# Editing a nanobody against sporulation protein YabP

The starting design is a 114-residue nanobody, modelled with all three CDR loops and part of its framework against the strands of YabP, a sporulation protein from Clostridia. Structures and effects on binding here are judgements drawn from computed models, not measurements.

Target sequence: MSEQKLHQISLVNREEFKMKGVTKVETFDDVEIILETNMGPLSLRGENLHINQLNLETGDLSVIGQVKAIQYLEAQGVKAAKGKGKNILDRLLK

Starting nanobody: QVQLQESGGGLVQAGGSLRLSCAASGSTFGISVMGWYRQAPGKQREFVAISGRTQVVDAGSVKGRFTISRDNAKNTVYLQMNSLEPEDTAVYYCNVYVGGVDYWGQGTQVTVSA

Modelled complex:
């Protein structure tokens, strides 16, 4: 399992974002996609974002659109090992 | 705090069609992703399709045969299943993600006979 849990992202021309390590899609619309990953939550922000391919069994994701930001979301002041769900709740409450 | 009501499962011959529905009620504020997963006997639950508010994506294994759609006003997600094959036999589960929590329906059986 651990040897197959590669975490990788790539971005071509700020138009095609691909990654390995996705475990869940928490939000997806044309301006923001929020993912759970094997290395923590990740926010992808932009315009006209569209998930082109998704395989949750292999952890593969492809997004097409105008990418503006890629940000790993860690809870500030929250226990990382226990607090993945809490980080998500903090984002939803904003 | 979210209740999910699934419907539309049943027995169908190969090549046939079924349409699944799942309505969410209760504390549905902020529903972001709704979707369908399935679990065949002796196998792990697998992803079928998910819908955000304006877009959808499905698993490659059902591409072209299954179509997910969503009525945001009714908090209801649908799965149109065409060209059904015996391999599609499974319990189909509705999933709603809200407030950082996954909610699952009780599942609806789909059985496809040869």
């Amino acid at each position: 399992m651990s040897e197959q849990k590669l975490h990788q992202i790539s971005l071509v021309n700020r138009e095609e974002f691909k990654m390995k390590g996705v475990t869940k899609v928490e939000t997806f619309d044309d301006v923001e996609i929020i993912l759970e990953t094997n290395m923590g939550p990740l926010s992808l922000r932009g315009e006209n974002l569209h998930i082109n391919q998704l395989n949750l069994e292999t952890g593969d994701l492809s997004v097409i659109g105008q990418v503006k930001a890629i940000q790993y979301l860690e809870a500030q002041g929250v226990k990382a090992a226990k607090g993945k769900g809490k980080n998500i709740l903090d984002r939803l409450l904003k | 705090q979210v209740q999910l009501q699934e419907s539309g499962g049943g027995l169908v011959q190969a090549g046939g069609s079924l349409r699944l529905s799942c309505a969410a009620s209760g504390s549905t504020f902020g529903i972001s992703v709704m979707g369908w997963y399935r679990q065949a006997p002796g196998k792990q639950r697998e992803f079928v399709a998910i819908s955000g508010r304006t877009q959808v994506v499905d698993a490659g294994s059902v591409k072209g045969r299954f179509t997910i759609s969503r009525d945001n006003a009714k908090n209801t997600v649908y799965l149109q299943m065409n060209s059904l094959e015996p391999e599609d036999t499974a319990v189909y589960y509705c999933n709603v993600y809200v407030g950082g929590v996954d909610y699952w329906g009780q599942g609806t059986q789909v059985t496809v006979s040869a």

Numbering is sequential along each chain rather than by an antibody scheme. Target residues are labelled as such, and all others belong to the nanobody.

In CDR1, S32 and V33 meet target E26, T27 and F28. In CDR2, I50 and V57 cover target V25, F28, I51 and L54, while Q55 hydrogen-bonds to target L49, H50 and I51. Framework F47 lies against target L54 and L56. In CDR3, Y97 rests on target K24 and E26, and D102 forms a salt bridge with target K24. Each variant is made from the running best and compared with it.

## CDR1 and CDR2 around target F28

Q: G52 and V56 graze target F28, and D58 grazes target L54. Which direction does predicted binding move with G52E, V56D and D58N?

A: Sharply downward, and the start remains the running best. The model cannot place this variant reliably. Two new acids near a phenyl ring and target D29 may be unwelcome.

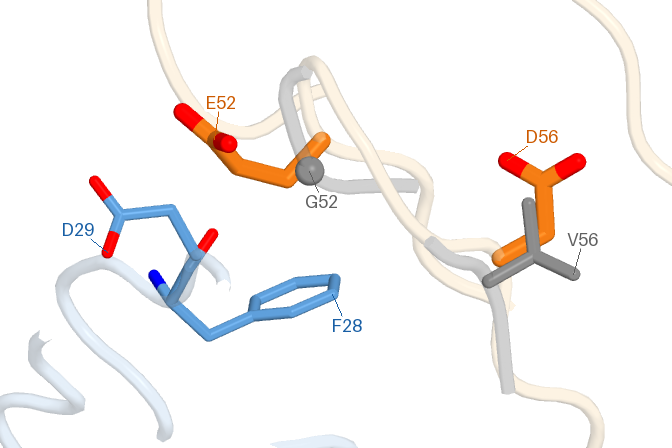
G52E and V56D near target F28 and D29, with old side chains gray, new ones orange and target residues blue. Each close-up shows one of several predicted models, with close polar atoms joined by dashes; only those that persist from model to model count as bonds in the text.

Q: S32 hydrogen-bonds to target T27 and the E26 backbone, V33 lies against target E26 to F28, and G52 skims target F28. S32N, V33N and G52S: keep or toss, on predicted binding?

A: Keep; predicted binding improves, and all three edits carry forward. N33 bonds to the backbone of target V25 and E26, and S52 to that of target F28. N32 makes little contact, while Q55 gains target D29 but loses its bonds to target H50 and I51. Polar groups can suit an exposed strand edge, though no edit can be credited alone.

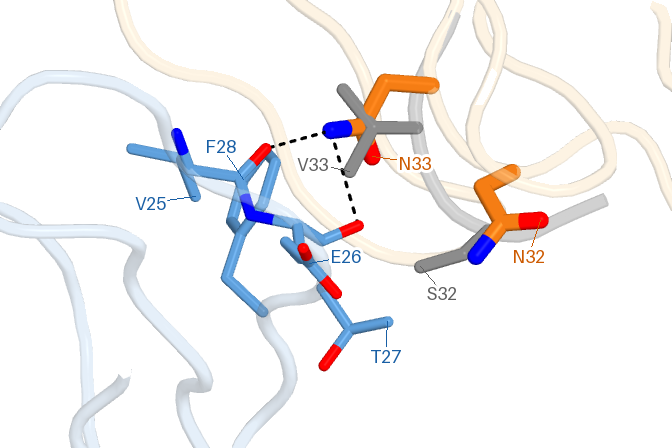
V33N and S32N beside target V25, E26, T27 and F28.

Q: Q55 touches target F28 and D29 and bonds to the target L49 backbone. V56 brushes target F28, and Y97 rests on target K24 and E26, bonding to the latter. Is predicted binding enhanced by Q55I, V56M and Y97K?

A: No, greatly diminished, so the edits are dropped. No dependable complex emerges. Isoleucine cannot supply glutamine's side-chain hydrogen bond, and lysine would sit near the like-charged target K24, so either could contribute.

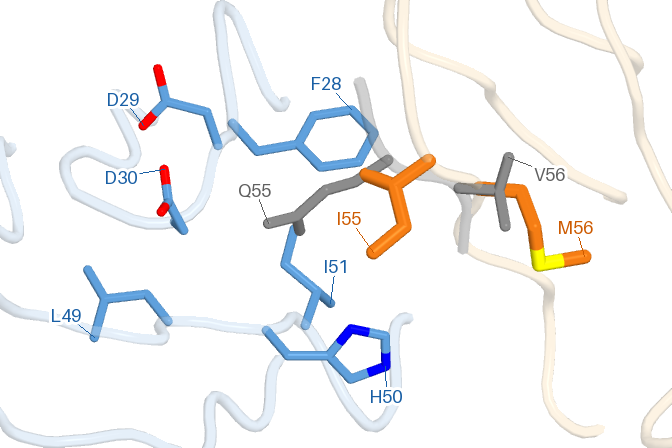
Q55I and V56M overlaid on the earlier pose, near target F28, D29, L49 and H50.

Q: N33 and S52 both bond to the target backbone and touch target F28. Which way does predicted binding move with the reversions N33V and S52G?

A: Nowhere much; it stays about flat, and the running best keeps N33 and S52. V33 lies along target V25 to T27, and G52 only skims target F28. N32 now bonds to the target F28 backbone, and Y37 and N95 to target K24, perhaps compensating. The lost bonds appear replaceable.

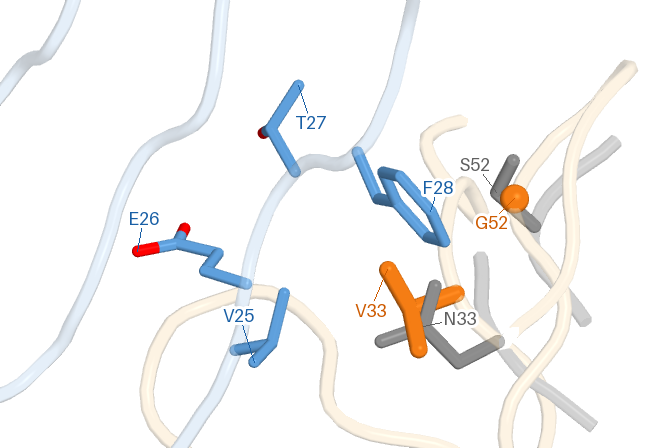
N33V and S52G beside target V25 to F28.

## CDR2 and the CDR3 contacts at target K24

Q: N32 lightly touches target E26 and T27, V56 grazes target F28, and Y97 contacts target K24 and bonds to target E26. N32T, V56K and Y97F: keep or toss?

A: Toss; predicted binding worsens greatly. The variant finds no trustworthy placement. Phenylalanine lacks tyrosine's hydrogen-bonding hydroxyl, but the new lysine or threonine could also be responsible.

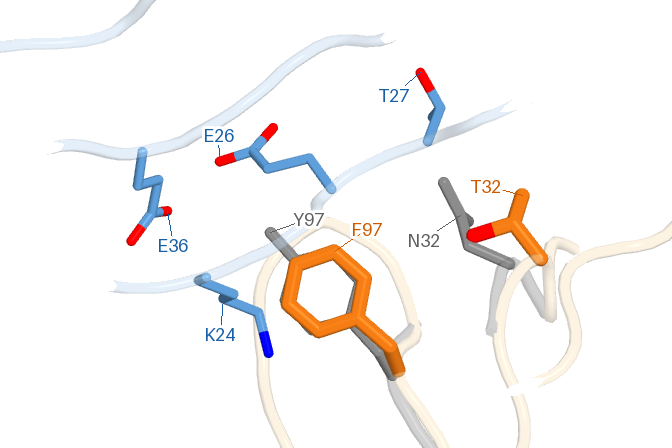
Y97F and N32T overlaid on the earlier pose, near target K24, E26, T27 and E36.

Q: V57 nestles against target F28, I51 and L54, V56 skims target F28, and Y97 meets target K24 and E26. Do V56I, V57Y and Y97F enhance predicted binding?

A: No, it falls far, and none is kept. I56 remains peripheral. Y57 reaches target Q53 and bonds to the target L54 backbone but leaves target F28. F97 gains target E36 but loses the bond to target E26. The new contacts may be a poor trade for a compact fit against target F28.

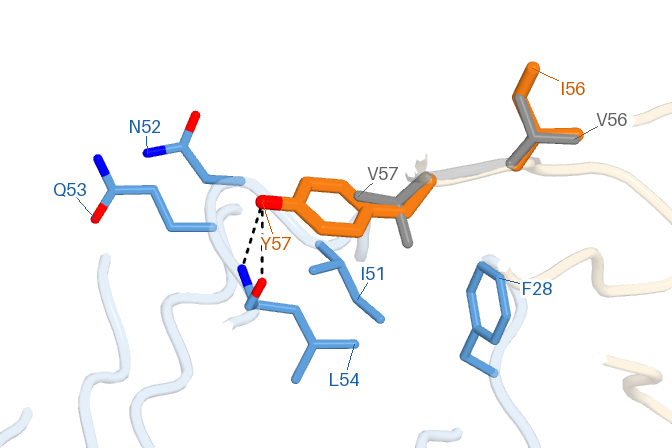
V57Y and V56I near target F28, I51, Q53 and L54, with the old binder overlaid on the new pose.

Q: S52 bonds to the target F28 backbone, D58 grazes target L54, and D102 pairs with target K24. Which direction does predicted binding take with S52N, D58R and D102G?

A: Steeply downward, so the running best stands. The model settles on no reliable arrangement. Glycine cannot form the salt bridge, a plausible cost, though a larger residue at 52 and a reversed charge at 58 come with it.

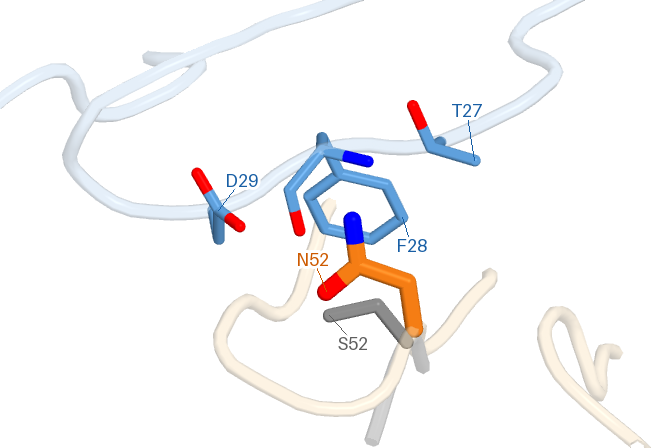
S52N overlaid on the earlier pose, beside target T27, F28 and D29.

Q: S51 only just reaches target F28, and A59 only just reaches target L54. S51L and A59E: keep or toss?

A: Toss; predicted binding is far weaker, with no credible docking. Such faint contacts do not explain the loss. Larger side chains might distort CDR2, or the new acid might repel target E57.

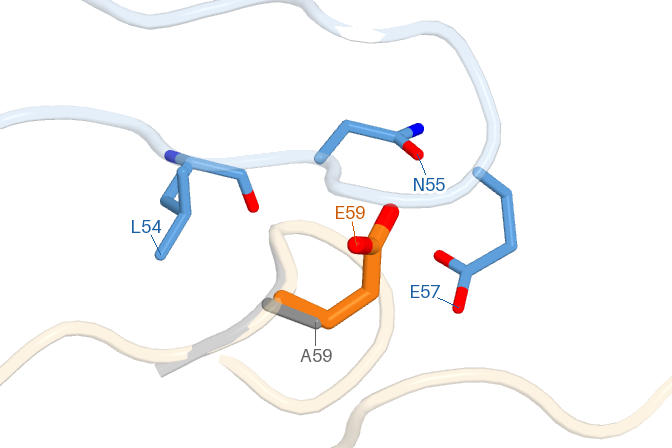
A59E overlaid on the earlier pose, near target L54, N55 and E57.

Q: V56 brushes target F28, Y97 lies over target K24 and E26, and D102 pairs with target K24. Is predicted binding enhanced by V56L, Y97F and D102M?

A: No, heavily diminished, and the edits are discarded. The complex is too uncertain to interpret. CDR3 gives up both a hydroxyl and a charge, which probably suits this charged patch poorly.

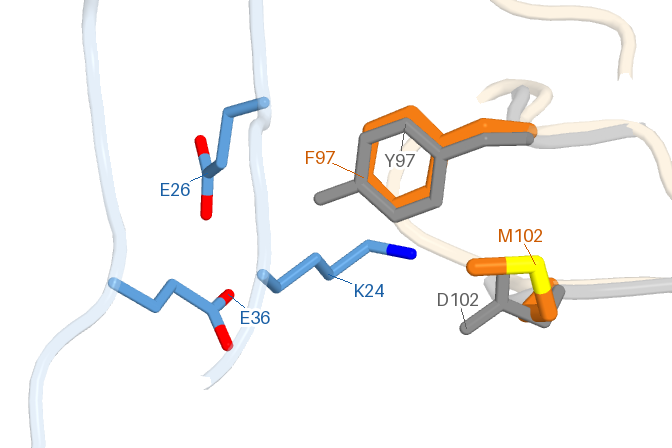
Y97F and D102M overlaid on the earlier pose, near target K24, E26 and E36.

Q: S52 sits against target F28, D58 skims target L54, and D102 holds the salt bridge to target K24. Where does predicted binding move with S52H, D58K and D102W?

A: Far downward, leaving the running best unchanged. No convincing binding mode appears. Tryptophan could lie along a lysine but cannot balance its charge, and histidine may crowd target F28.

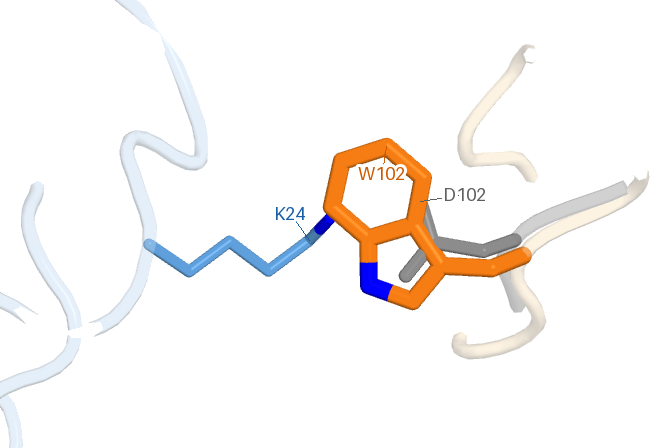
D102W overlaid on the earlier pose, beside target K24.

## Target V25 to F28 and the neighbouring lysine

Q: I50 presses against target V25 and F28, S51 grazes target F28, and S52 bonds to that residue's backbone. I50L, S51L and S52Q: keep or toss?

A: Toss; predicted binding drops greatly, and the model offers no firm placement. Reshaping one side chain and enlarging the next two may overfill the space around target F28.

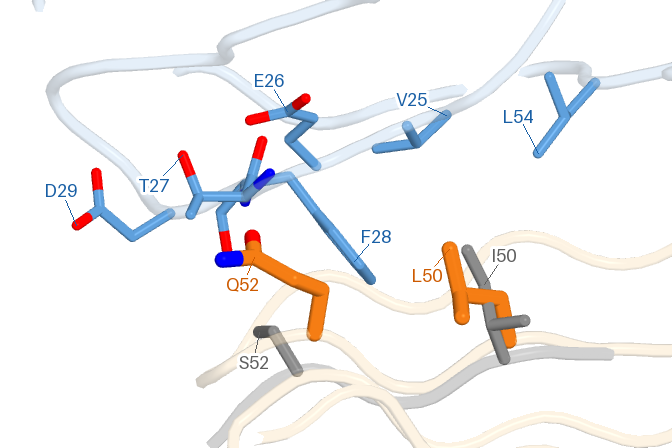
I50L and S52Q overlaid on the earlier pose, near target V25, F28, D29 and L54.

Q: N32 skims target E26 and T27, N33 bonds to the backbone of target V25 and E26, and V56 grazes target F28. Is predicted binding enhanced by N32S, N33I and V56T?

A: Yes, enhanced, and this variant becomes the running best. S32 regains its bond to the target E26 backbone, I33 lies against target E26 and F28, and T56 stays marginal. Serine may take over backbone bonding while isoleucine shields the ring, but their shares cannot be separated.

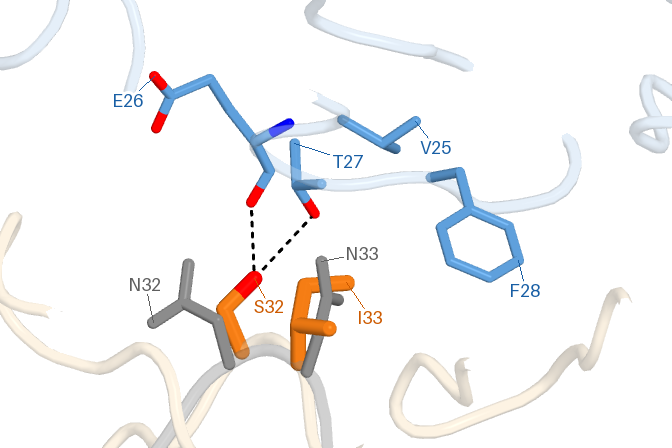
N33I and N32S beside target V25, E26, T27 and F28.

Q: S52 bonds to the target F28 backbone, and D102 pairs with target K24. Which direction does predicted binding move with S52G and D102N?

A: Strongly downward, so neither is kept. The variant cannot be docked with confidence. Since S52G was tolerated earlier alongside N33V, suspicion falls on D102N, which retains aspartate's size but removes its charge.

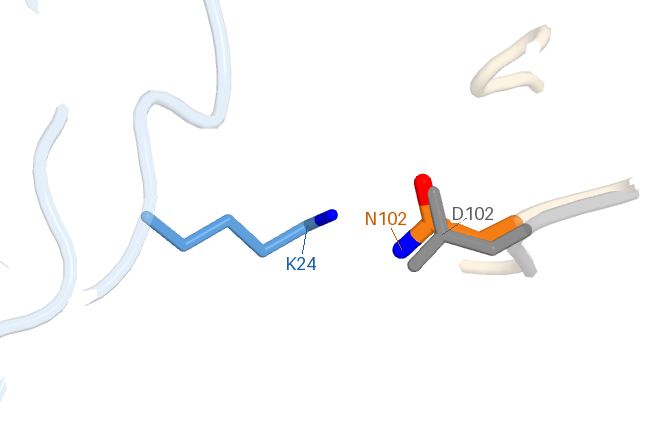
D102N overlaid on the earlier pose, next to target K24.

Q: S32 bonds to the target E26 backbone, and I50 spans target V25, F28 and L54. S32G and I50V: keep or toss?

A: Toss; predicted binding is much worse. G32 makes no lasting contact, V50 reaches only target F28, and Y97 loses its bond to target E26. Shortening both side chains probably leaves the interface underfilled.

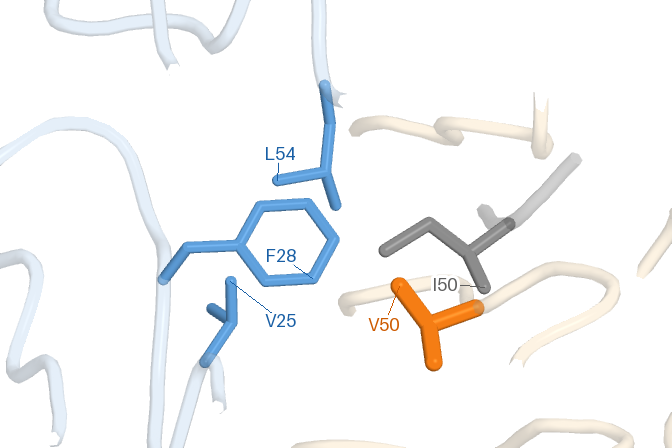
I50V among target V25, F28 and L54.

## The rim and the patch at target I51

Q: D58 lightly touches target L54, and G100 has no consistent target contact. Do D58E and G100D enhance predicted binding?

A: Yes, and both join the running best. E58 makes no lasting contact, while D100 sits near the like-charged target E26, normally a drawback. The contacts do not explain this gain.

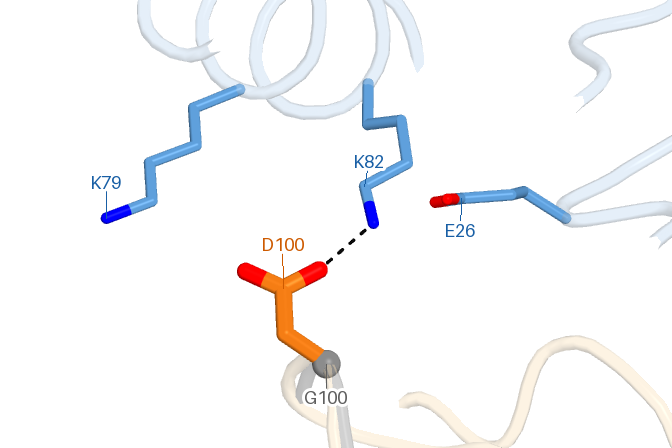
G100D with target E26, K79 and K82, the old binder overlaid on the new pose.

Q: G30 has no regular target contact, V57 meets target F28, I51 and L54, and Y97 rests on target K24 and E26. Which way does predicted binding move with G30W, V57I and Y97D?

A: Downward, and the edits are set aside. W30 gains no steady contact, and I57 keeps valine's partners. D97 gives up the ring's packing and brings negative charge near target E26, while S32 loses its backbone bond. Y97D is the likeliest cause, though it is not isolated.

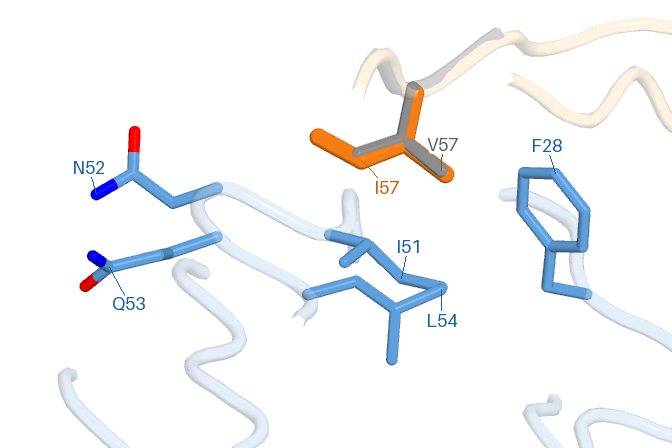
V57I near target F28, I51 and L54.

Q: I33 lies against target E26 and F28, T54 skims target F28 and D29, and V57 covers target F28, I51 and L54. I33V, T54D and V57T: keep or toss?

A: Toss; predicted binding worsens greatly. The nanobody shifts, V33 meets target T27 and F28, and D54 loses contact. T57 bonds to the target I51 backbone but leaves target F28 and L54. Framework E46 loses target E57, and F47 loses target L56 and E57. A polar residue at 57 may suit this greasy patch poorly, and target D29 may repel D54.

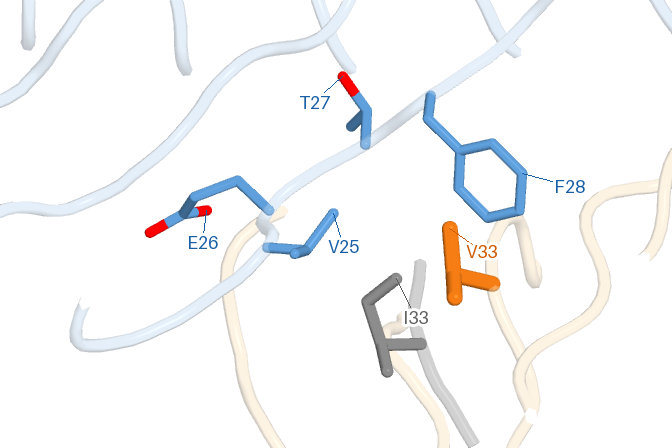
I33V beside target V25 to F28.

## What YabP asks of a binder

The overall best design carries V33I, G52S, V56T, D58E and G100D. Its modelled interface is confident, and its predicted binding is far better than the start's.

Final nanobody: QVQLQESGGGLVQAGGSLRLSCAASGSTFGISIMGWYRQAPGKQREFVAISSRTQTVEAGSVKGRFTISRDNAKNTVYLQMNSLEPEDTAVYYCNVYVGDVDYWGQGTQVTVSA

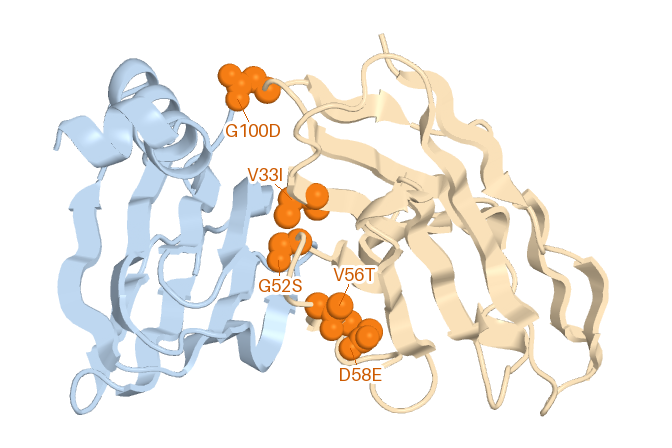
The whole final complex, with the target pale blue, the binder pale orange and side chains that differ from the start as orange spheres.

The predictions favor hydrophobic cover over target V25, F28, I51 and L54, supplied by I33, I50 and V57. Framework F47 and Y37 extend that cover to target L56. Small polar S32 and S52 reach the backbone of target E26 and F28, although the bond from 52 appears dispensable, and Q55 reaches the backbone of target L49. At target K24 and E26, the models favor tyrosine at 97 and an acid at 102 for the salt bridge. The acids at 58 and 100 are favored as a pair, for no evident reason.

The predictions argue against neutralizing 102, replacing Y97, enlarging 51 or 52, shrinking 50, or making 57 aromatic or polar. Each of these came with other edits, so they are cautions drawn from combinations rather than rules for single residues.